Biochemist: The target is a glutathione S-transferase from Actinomycetes, possibly just one domain of it, and the binder is an 89-residue minibinder.

The target sequence is: MTDLLHLCSEQEWATYRAAGEIVPPSLTTDGFVHLSTPEQVHLPANRLFRGRTDLVVLHVDPEALPGEVRWEPGVPGDPASMRFPHHYAAIPTGAVRRVESFPPGDDGLFG

The starting binder is: MTEYEKAFKKAKDLYLEIYNLAMEELGVVNEEAFAFHQELHKTRLRIRAIKNSPERGTPKGTKLLEEVYQVLEKQLAQVKALIAEYNAQ

Folding the sequences together gives this model.
Amino acid sequence: MTDLLHLCSEQEWATYRAAGEIVPPSLTTDGFVHLSTPEQVHLPANRLFRGRTDLVVLHVDPEALPGEVRWEPGVPGDPASMRFPHHYAAIPTGAVRRVESFPPGDDGLFG
Amino acid sequence: MTEYEKAFKKAKDLYLEIYNLAMEELGVVNEEAFAFHQELHKTRLRIRAIKNSPERGTPKGTKLLEEVYQVLEKQLAQVKALIAEYNAQ
């Protein structure tokens, strides 16, 4: 199975690594951790983080996820076919297989 | 600037124009808009593939970028039509 991806800052990853689990604000506000496939990660990166130079991609082993994954629109109102994997629990950092720097390209766009 | 560099700049500049127009005026308001964004991203990947290939800097690479530019011209027309259709609702 292809790894699932989580976007965060270098500083957020440092915090998660020290704590042993990925606990982004969305877990509290929405009930889940945002993930994406490699083919779709540019969408949230450009929509939400355009201009950032401190992003990393966490490559998560889907077989190591302890909670429920639902494939849903990223935000309410987005097209029904525009689905992203949402993990309805914290993700243990042991599920992260590698961490990849994710800078924008020369045009300022990710991916 | 070489002919390759001119072709690359033209394709890159037109891509960015279309991307900004699509995001500012259309977003992902419906399935048709989302499908357009998916196709536009494929065109971006073609530009990147040429840049990262042995054809970079060559006459063949220039020709490939000119072909991409023709695709982008069609995509520009398409996004304008989608925006007009959406604004008419």
């Amino acid at each position: 199975m292809t790894d699932l991806l989580h976007l965060c800052s270098e500083q957020e990853w440092a915090t998660y690594r020290a704590a042993g689990e990925i606990v982004p604000p969305s877990l509290t506000t929405d009930g889940f951790v945002h993930l994406s496939t490699p083919e779709q990660v540019h969408l949230p990166a450009n929509r939400l983080f355009r201009g950032r130079t401190d992003l990393v991609v966490l490559h998560v082993d889907p077989e190591a996820l302890p909670g429920e994954v639902r494939w849903e629109p990223g935000v309410p109102g987005d097209p029904a076919s525009m689905r992203f994997p949402h993990h309805y629990a914290a993700i243990p950092t042991g599920a992260v297989r590698r961490v990849e720097s994710f800078p924008p390209g020369d045009d300022g766009l990710f991916g | 600037m070489t002919e390759y560099e001119k072709a690359f700049k033209k394709a890159k500049d037109l891509y960015l124009e279309i991307y900004n127009l699509a995001m500012e005026e259309l977003g992902v308001v419906n399935e048709e808009a989302f499908a357009f964004h998916q196709e536009l991203h494929k065109t971006r990947l073609r530009i990147r593939a040429i840049k990262n290939s042995p054809e970079r800097g060559t006459p063949k690479g220039t020709k490939l970028l000119e072909e991409v530019y023709q695709v982008l011209e069609k995509q520009l027309a398409q996004v304008k039509a989608l925006i007009a259709e959406y604004n008419a609702q």

Where is the site?

Structural biologist: It spans the target's helical residues H42, L43, N46 and R47, nearby E39 and R50, a loop from G77 to M82, and the tail from D106 to G111. All structures and binding outcomes here come from computation, not from measurement.

Biochemist: What does R44→T, in the binder's second helix, do?

Structural biologist: Predicted binding is greatly reduced. Binder R44 forms a salt bridge with target D107, rests against L109 and hydrogen-bonds to the backbone of L109 and G111. Threonine is probably too short for this, though the design cannot be placed reliably. The start remains the running best.

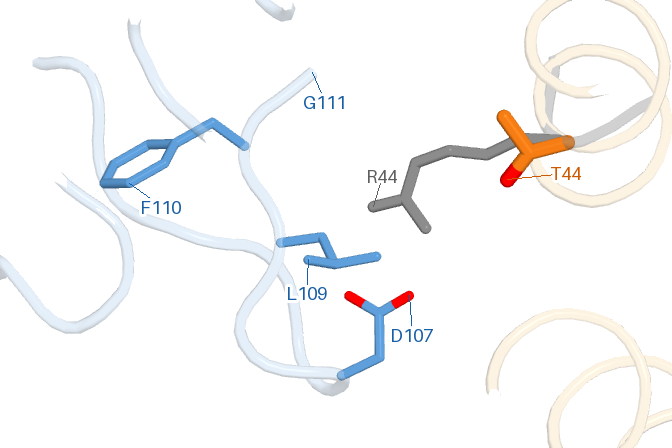
R44→T is overlaid on the earlier pose, with the old side chain gray, the new one orange and target D107, L109, F110 and G111 blue. Dashes in these pictures mark polar contacts in a single prediction; the description keeps to bonds found in a majority of the models.

Biochemist: And Y19→F in the first helix, with E31→R in the second?

Structural biologist: The pair is predicted to be very damaging, and its pose is uncertain. Binder Y19 originally lies against target L109, while binder E31 touches target P79 and hydrogen-bonds to A80 and S81. Arginine cannot accept hydrogen bonds as glutamate does, but the lost tyrosine hydroxyl may also matter.

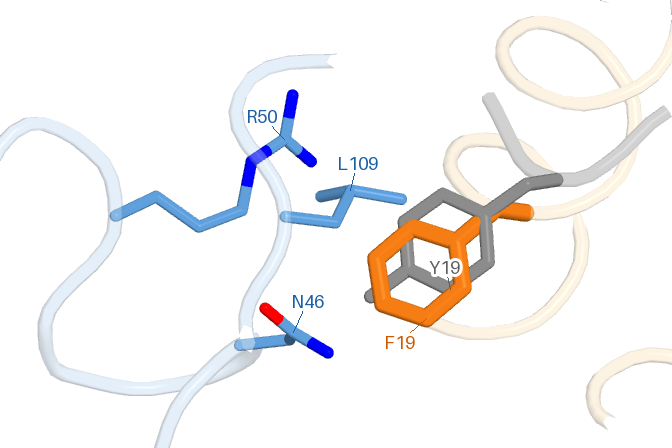
Y19→F is shown with target N46, R50 and L109.

Biochemist: What about R44→K?

Structural biologist: It is predicted to weaken binding. Lysine keeps the salt bridge to target D107, and binder K12 gains one to target D106, but position 44 loses its contacts with target L109 and G111. Positive charge alone apparently cannot replace arginine's broad, hydrogen-bonding tip.

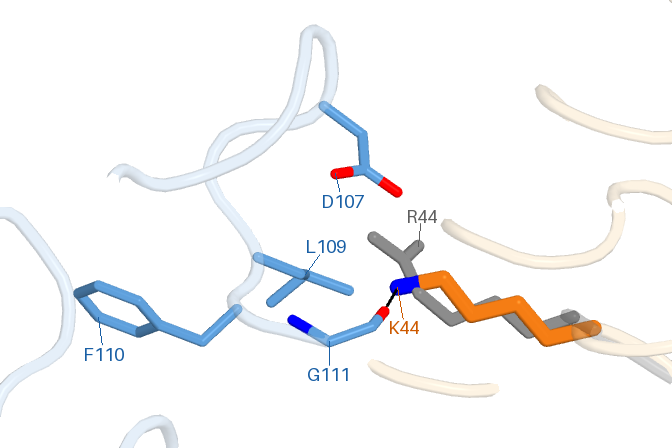
R44→K appears beside target D107, L109, F110 and G111.

Biochemist: How do F34→I and R48→L, both in the second helix, fare?

Structural biologist: Predicted binding is sharply reduced, with no dependable pose. In the running best, binder F34 sits against target P79 and M82, and binder R48 hydrogen-bonds to the backbone of target G111. Leucine's side chain cannot make that bond, though either change could be responsible.

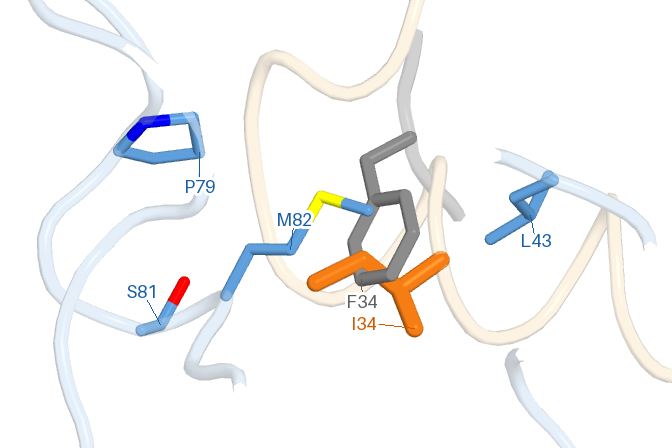
F34→I is drawn among target L43, P79, S81 and M82.

Biochemist: Suppose F34→I comes with K51→Y, further along that helix?

Structural biologist: That too is predicted to be highly damaging. Tyrosine lacks the charge for binder K51's salt bridge to target D106, and the ring at binder position 34 is missing again. The placement is too uncertain to show new contacts.

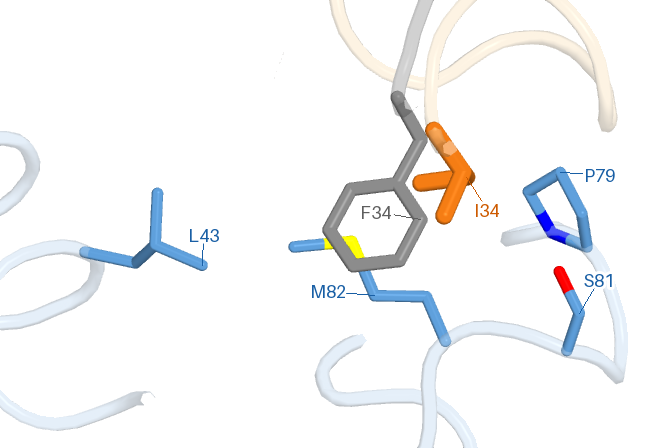
Target L43, P79, S81 and M82 surround F34→I.

Biochemist: What happens with L16→F in the first helix?

Structural biologist: It is predicted to weaken binding severely. Binder L16 makes a hydrophobic contact with target L109. A larger, rigid ring may fit poorly there, but there is no trustworthy pose to confirm it.

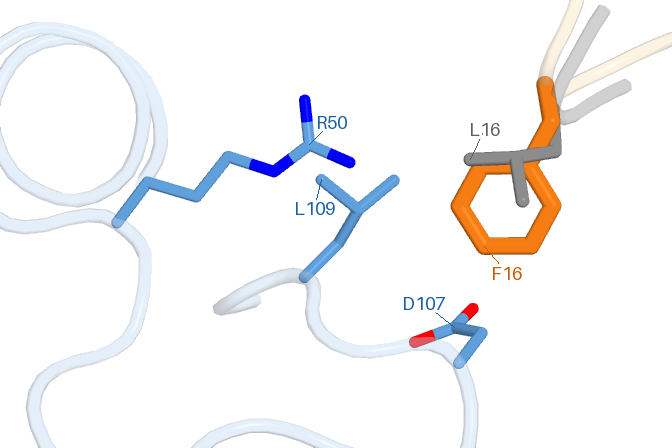
L16→F is shown near target R50, D107 and L109.

Biochemist: And F34→I alone?

Structural biologist: Predicted binding is greatly reduced, so this change could account for both earlier results that include it. The pose is again unresolved. Isoleucine is hydrophobic, but its branched shape may fit awkwardly against target P79 and M82.

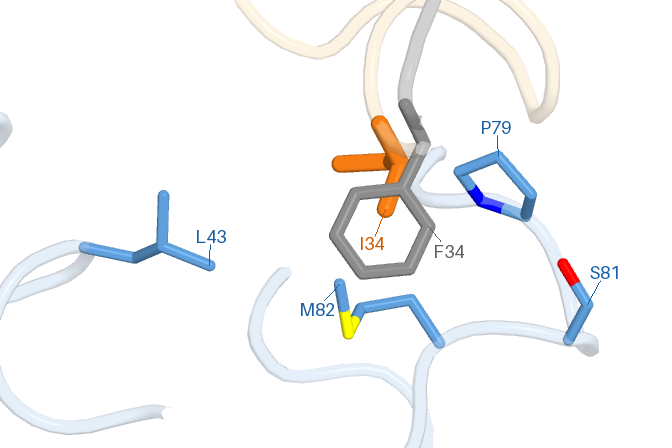
F34→I appears with target L43, P79, S81 and M82.

Biochemist: What about N20→D in the first helix with H41→R in the second?

Structural biologist: Together they are predicted to be very damaging. Binder position 20 trades a hydrogen bond to target R50 for a salt bridge. Binder R41 still touches target H42 but loses the hydrogen bond, bonding instead to the G111 backbone, and binder L16 reaches target D107. These contacts do not readily explain so large a loss.

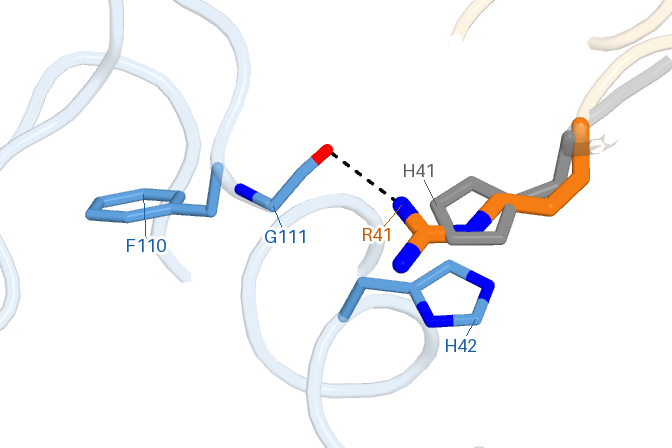
H41→R is drawn with target H42, F110 and G111.

Biochemist: What comes of pairing R44→W with R48→H?

Structural biologist: The pair is predicted to weaken binding greatly, and the binder's placement is unclear. Both arginines originally hydrogen-bond to the backbone of the target's tail. Tryptophan cannot form the salt bridge with target D107, and histidine may be too short to reach G111, but their effects cannot be separated.

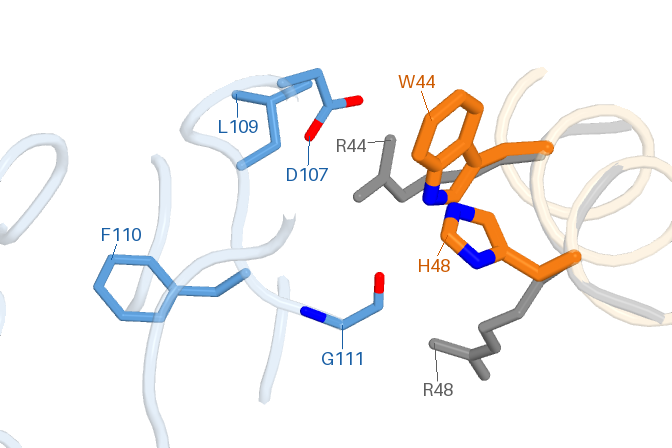
R44→W and R48→H are overlaid on the earlier pose beside target D107, L109, F110 and G111.

Biochemist: And N20→D with E31→D?

Structural biologist: Predicted binding is reduced. The salt bridge to target R50 appears again, and binder F34 adds contacts with target L43 and S81. Binder D31 keeps the hydrogen bonds to target A80 and S81 but loses P79. The cost could come from that shorter reach or from the new charge at position 20.

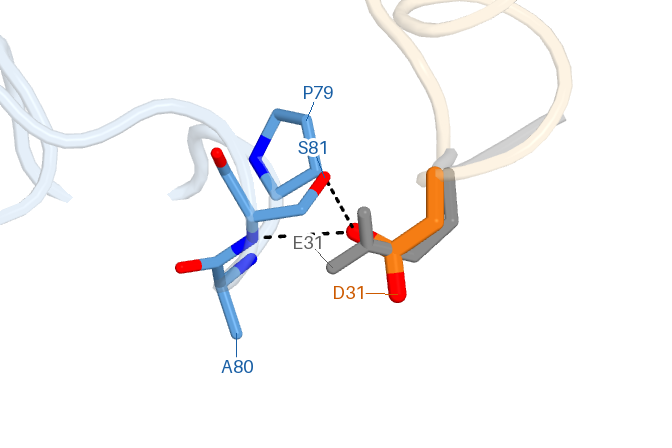
E31→D is shown beside target P79, A80 and S81.

Biochemist: How does E31→Y compare?

Structural biologist: It is predicted to weaken binding drastically, leaving no reliable arrangement of the two chains. A bulky phenol probably cannot reproduce the carboxylate's hydrogen bonds to the target's A80 and S81 backbone and S81 side chain. The running best is still the start.

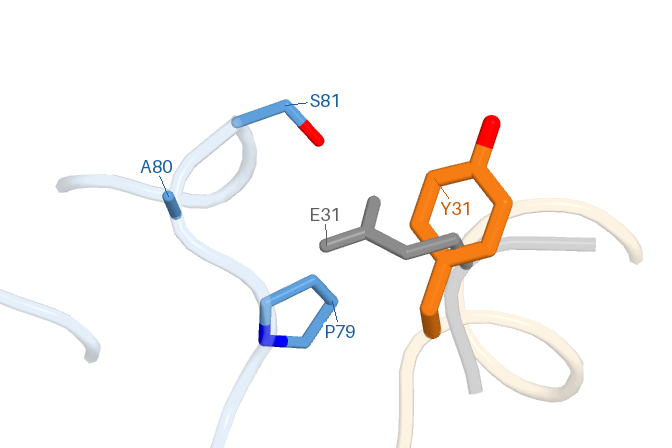
E31→Y appears with target P79, A80 and S81.

Biochemist: What about F8→Y and K12→R, both in the first helix?

Structural biologist: Predicted binding is improved, and this design becomes the running best. Binder F8 has no consistent target contact, whereas Y8 rests against target D106 and hydrogen-bonds to it. Binder R12 keeps lysine's contact with target D107 and adds a salt bridge to D106. A hydroxyl and a guanidinium group both plausibly suit this acidic patch, so neither gets sole credit.

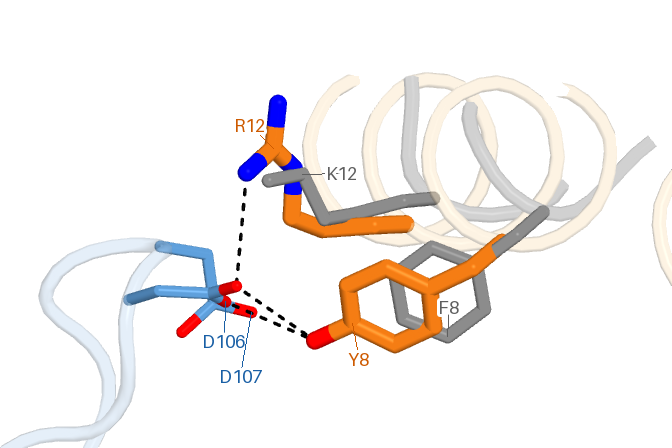
K12→R and F8→Y are drawn with target D106 and D107.

Biochemist: On that background, what do F34→A and H41→Y do?

Structural biologist: They are predicted to be damaging. Binder A34 still touches target M82, though alanine offers much less surface. Binder Y41 stays against target H42 but loses the hydrogen bond. Either loss may outweigh the new contacts of binder Y19 with target N46 and binder M23 with target R47. Neither change is kept.

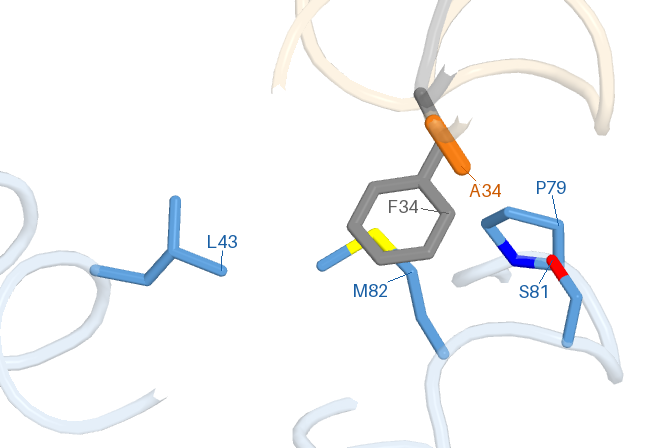
F34→A is shown among target L43, P79, S81 and M82.

Biochemist: And Y15→H in the first helix?

Structural biologist: It is predicted to strengthen binding, and joins Y8 and R12 in the running best. Binder Y15 lies against target L109, while the smaller H15 only grazes D107 and L109. Binder Y19 meanwhile gains a contact with target R50. Less bulk may let the helix settle differently, but the contacts give no clear explanation.

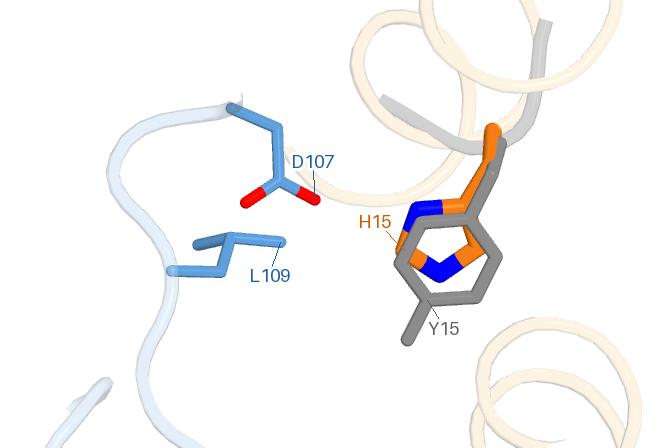
Y15→H appears beside target D107 and L109.

Biochemist: How does R44→H fare in that design?

Structural biologist: Predicted binding is reduced. Histidine hydrogen-bonds to target D107 and still touches L109, but the salt bridge and the backbone bonds to L109 and G111 disappear. Being shorter and mostly neutral, it probably cannot span the tail as arginine does.

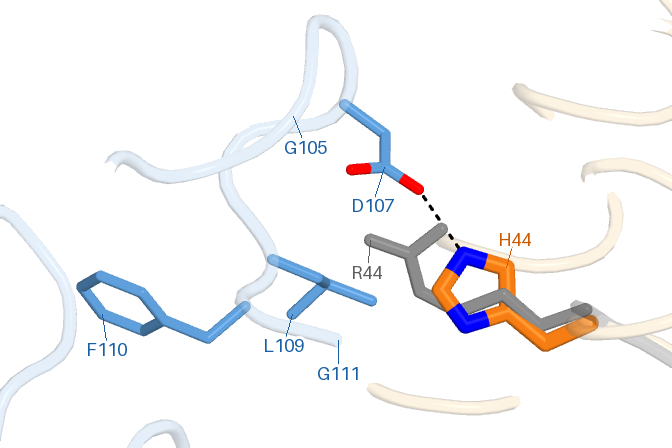
R44→H is drawn with target G105, D107, L109, F110 and G111.

Biochemist: Suppose Y19→E comes with R44→Q?

Structural biologist: That combination is predicted to be severely damaging. Binder E19 keeps the contact with target L109 but loses R50. Binder Q44 only brushes the target's tail, and a new contact between binder H41 and target G111 does not compensate. Losing arginine is a likely cause, given the other changes at 44, but removing the ring at 19 may contribute.

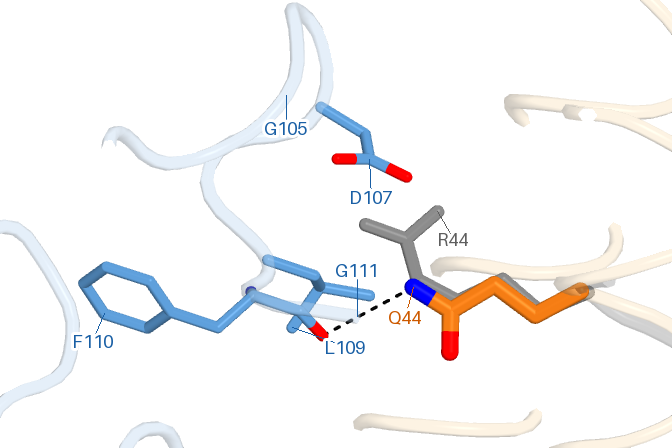
Target G105, D107, L109, F110 and G111 are shown around R44→Q.

Biochemist: What does E31→T do?

Structural biologist: It is predicted to weaken binding. Threonine makes only glancing contact with target P79 and S81, and the hydrogen bonds to A80 and S81 are gone. Binder V28 also loses touch with target P79. A short, neutral side chain seems unable to hold this loop close.

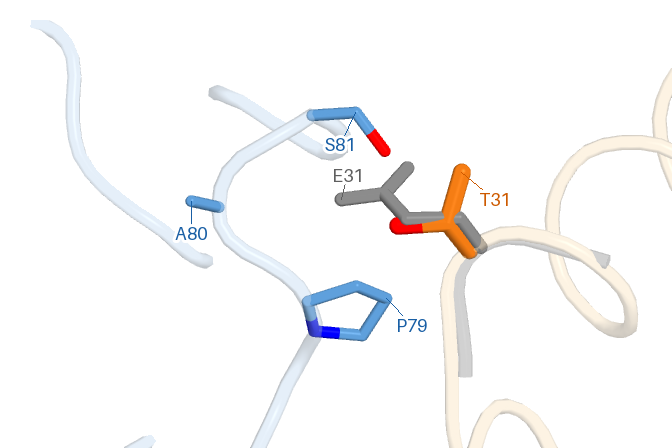
E31→T is shown with target P79, A80 and S81.

Biochemist: And L16→F together with N20→H?

Structural biologist: Predicted binding is greatly reduced. Binder F16 still meets target L109, while binder H20 loses the hydrogen bond to target R50 and finds no lasting partner. Since L16→F alone is predicted to be very damaging in the starting design, the lost bond need not be the main cause.

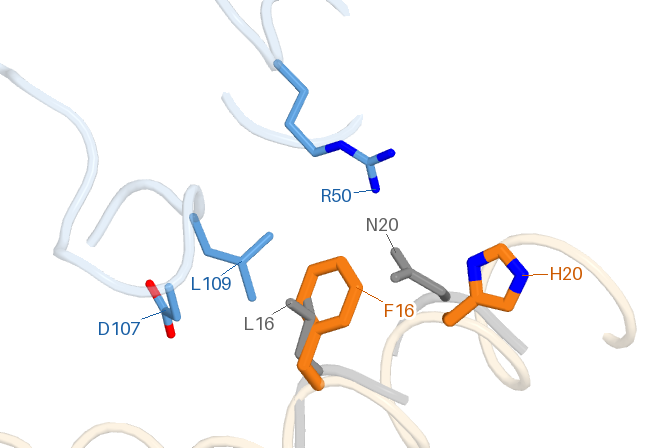
L16→F and N20→H appear near target R50, D107 and L109.

Biochemist: What about V28→F, in the loop between those helices, with H41→F?

Structural biologist: The pair is predicted to be advantageous, and both changes are kept. Binder V28 touches target P79 and M82; F28 gives up P79, keeps M82 and reaches L43 and R47. Binder F41 rests against target H42 without the hydrogen bond. Elsewhere, binder R48 trades its hydrogen bond to target G111 for simple contact, and binder Y19 loses target R50. Broader nonpolar packing may outweigh the lost bonds, though neither change is seen alone.

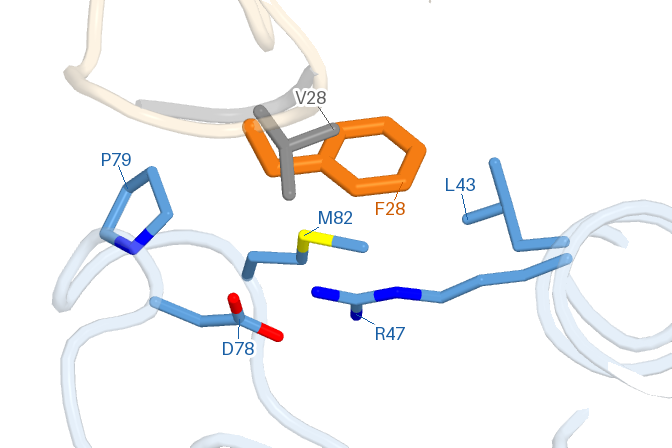
V28→F is drawn among target L43, R47, D78, P79 and M82.

Biochemist: Which design is best overall?

Structural biologist: That one, carrying F8→Y, K12→R, Y15→H, V28→F and H41→F. Its predicted binding is greatly improved over the start, and its interface is modelled with confidence.

Its sequence is: MTEYEKAYKKARDLHLEIYNLAMEELGFVNEEAFAFHQELFKTRLRIRAIKNSPERGTPKGTKLLEEVYQVLEKQLAQVKALIAEYNAQ

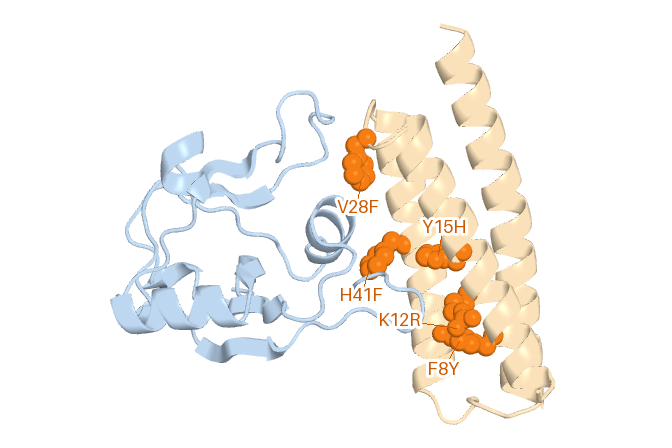
The whole final complex shows the target in pale blue and the binder in pale orange, with side chains that differ from the start as orange spheres.

Biochemist: So what does this target want from a binder?

Structural biologist: The predictions favor two polar anchors. Arginine at binder position 44 pairs with target D107 and bonds to the tail's backbone, while glutamate at binder 31 holds the target loop at A80 and S81. Every design that replaces either has reduced predicted binding, even when the charge is kept.

Around these anchors, they favor binder L16 and Y19 against target L109, binder F34 against target P79 and M82, and binder N20 facing target R50, although positions 19 and 20 never change alone. Binder Y8 and R12 are favored as a pair at target D106. So are binder F28, against target L43, R47 and M82, and binder F41, against target H42. Histidine is preferred to tyrosine at binder 15.

The predictions argue against treating hydrophobic side chains as interchangeable, since shape seems to matter as much as character. They disfavor phenylalanine at binder 16, isoleucine at 34, and shorter or aromatic substitutes for either anchor.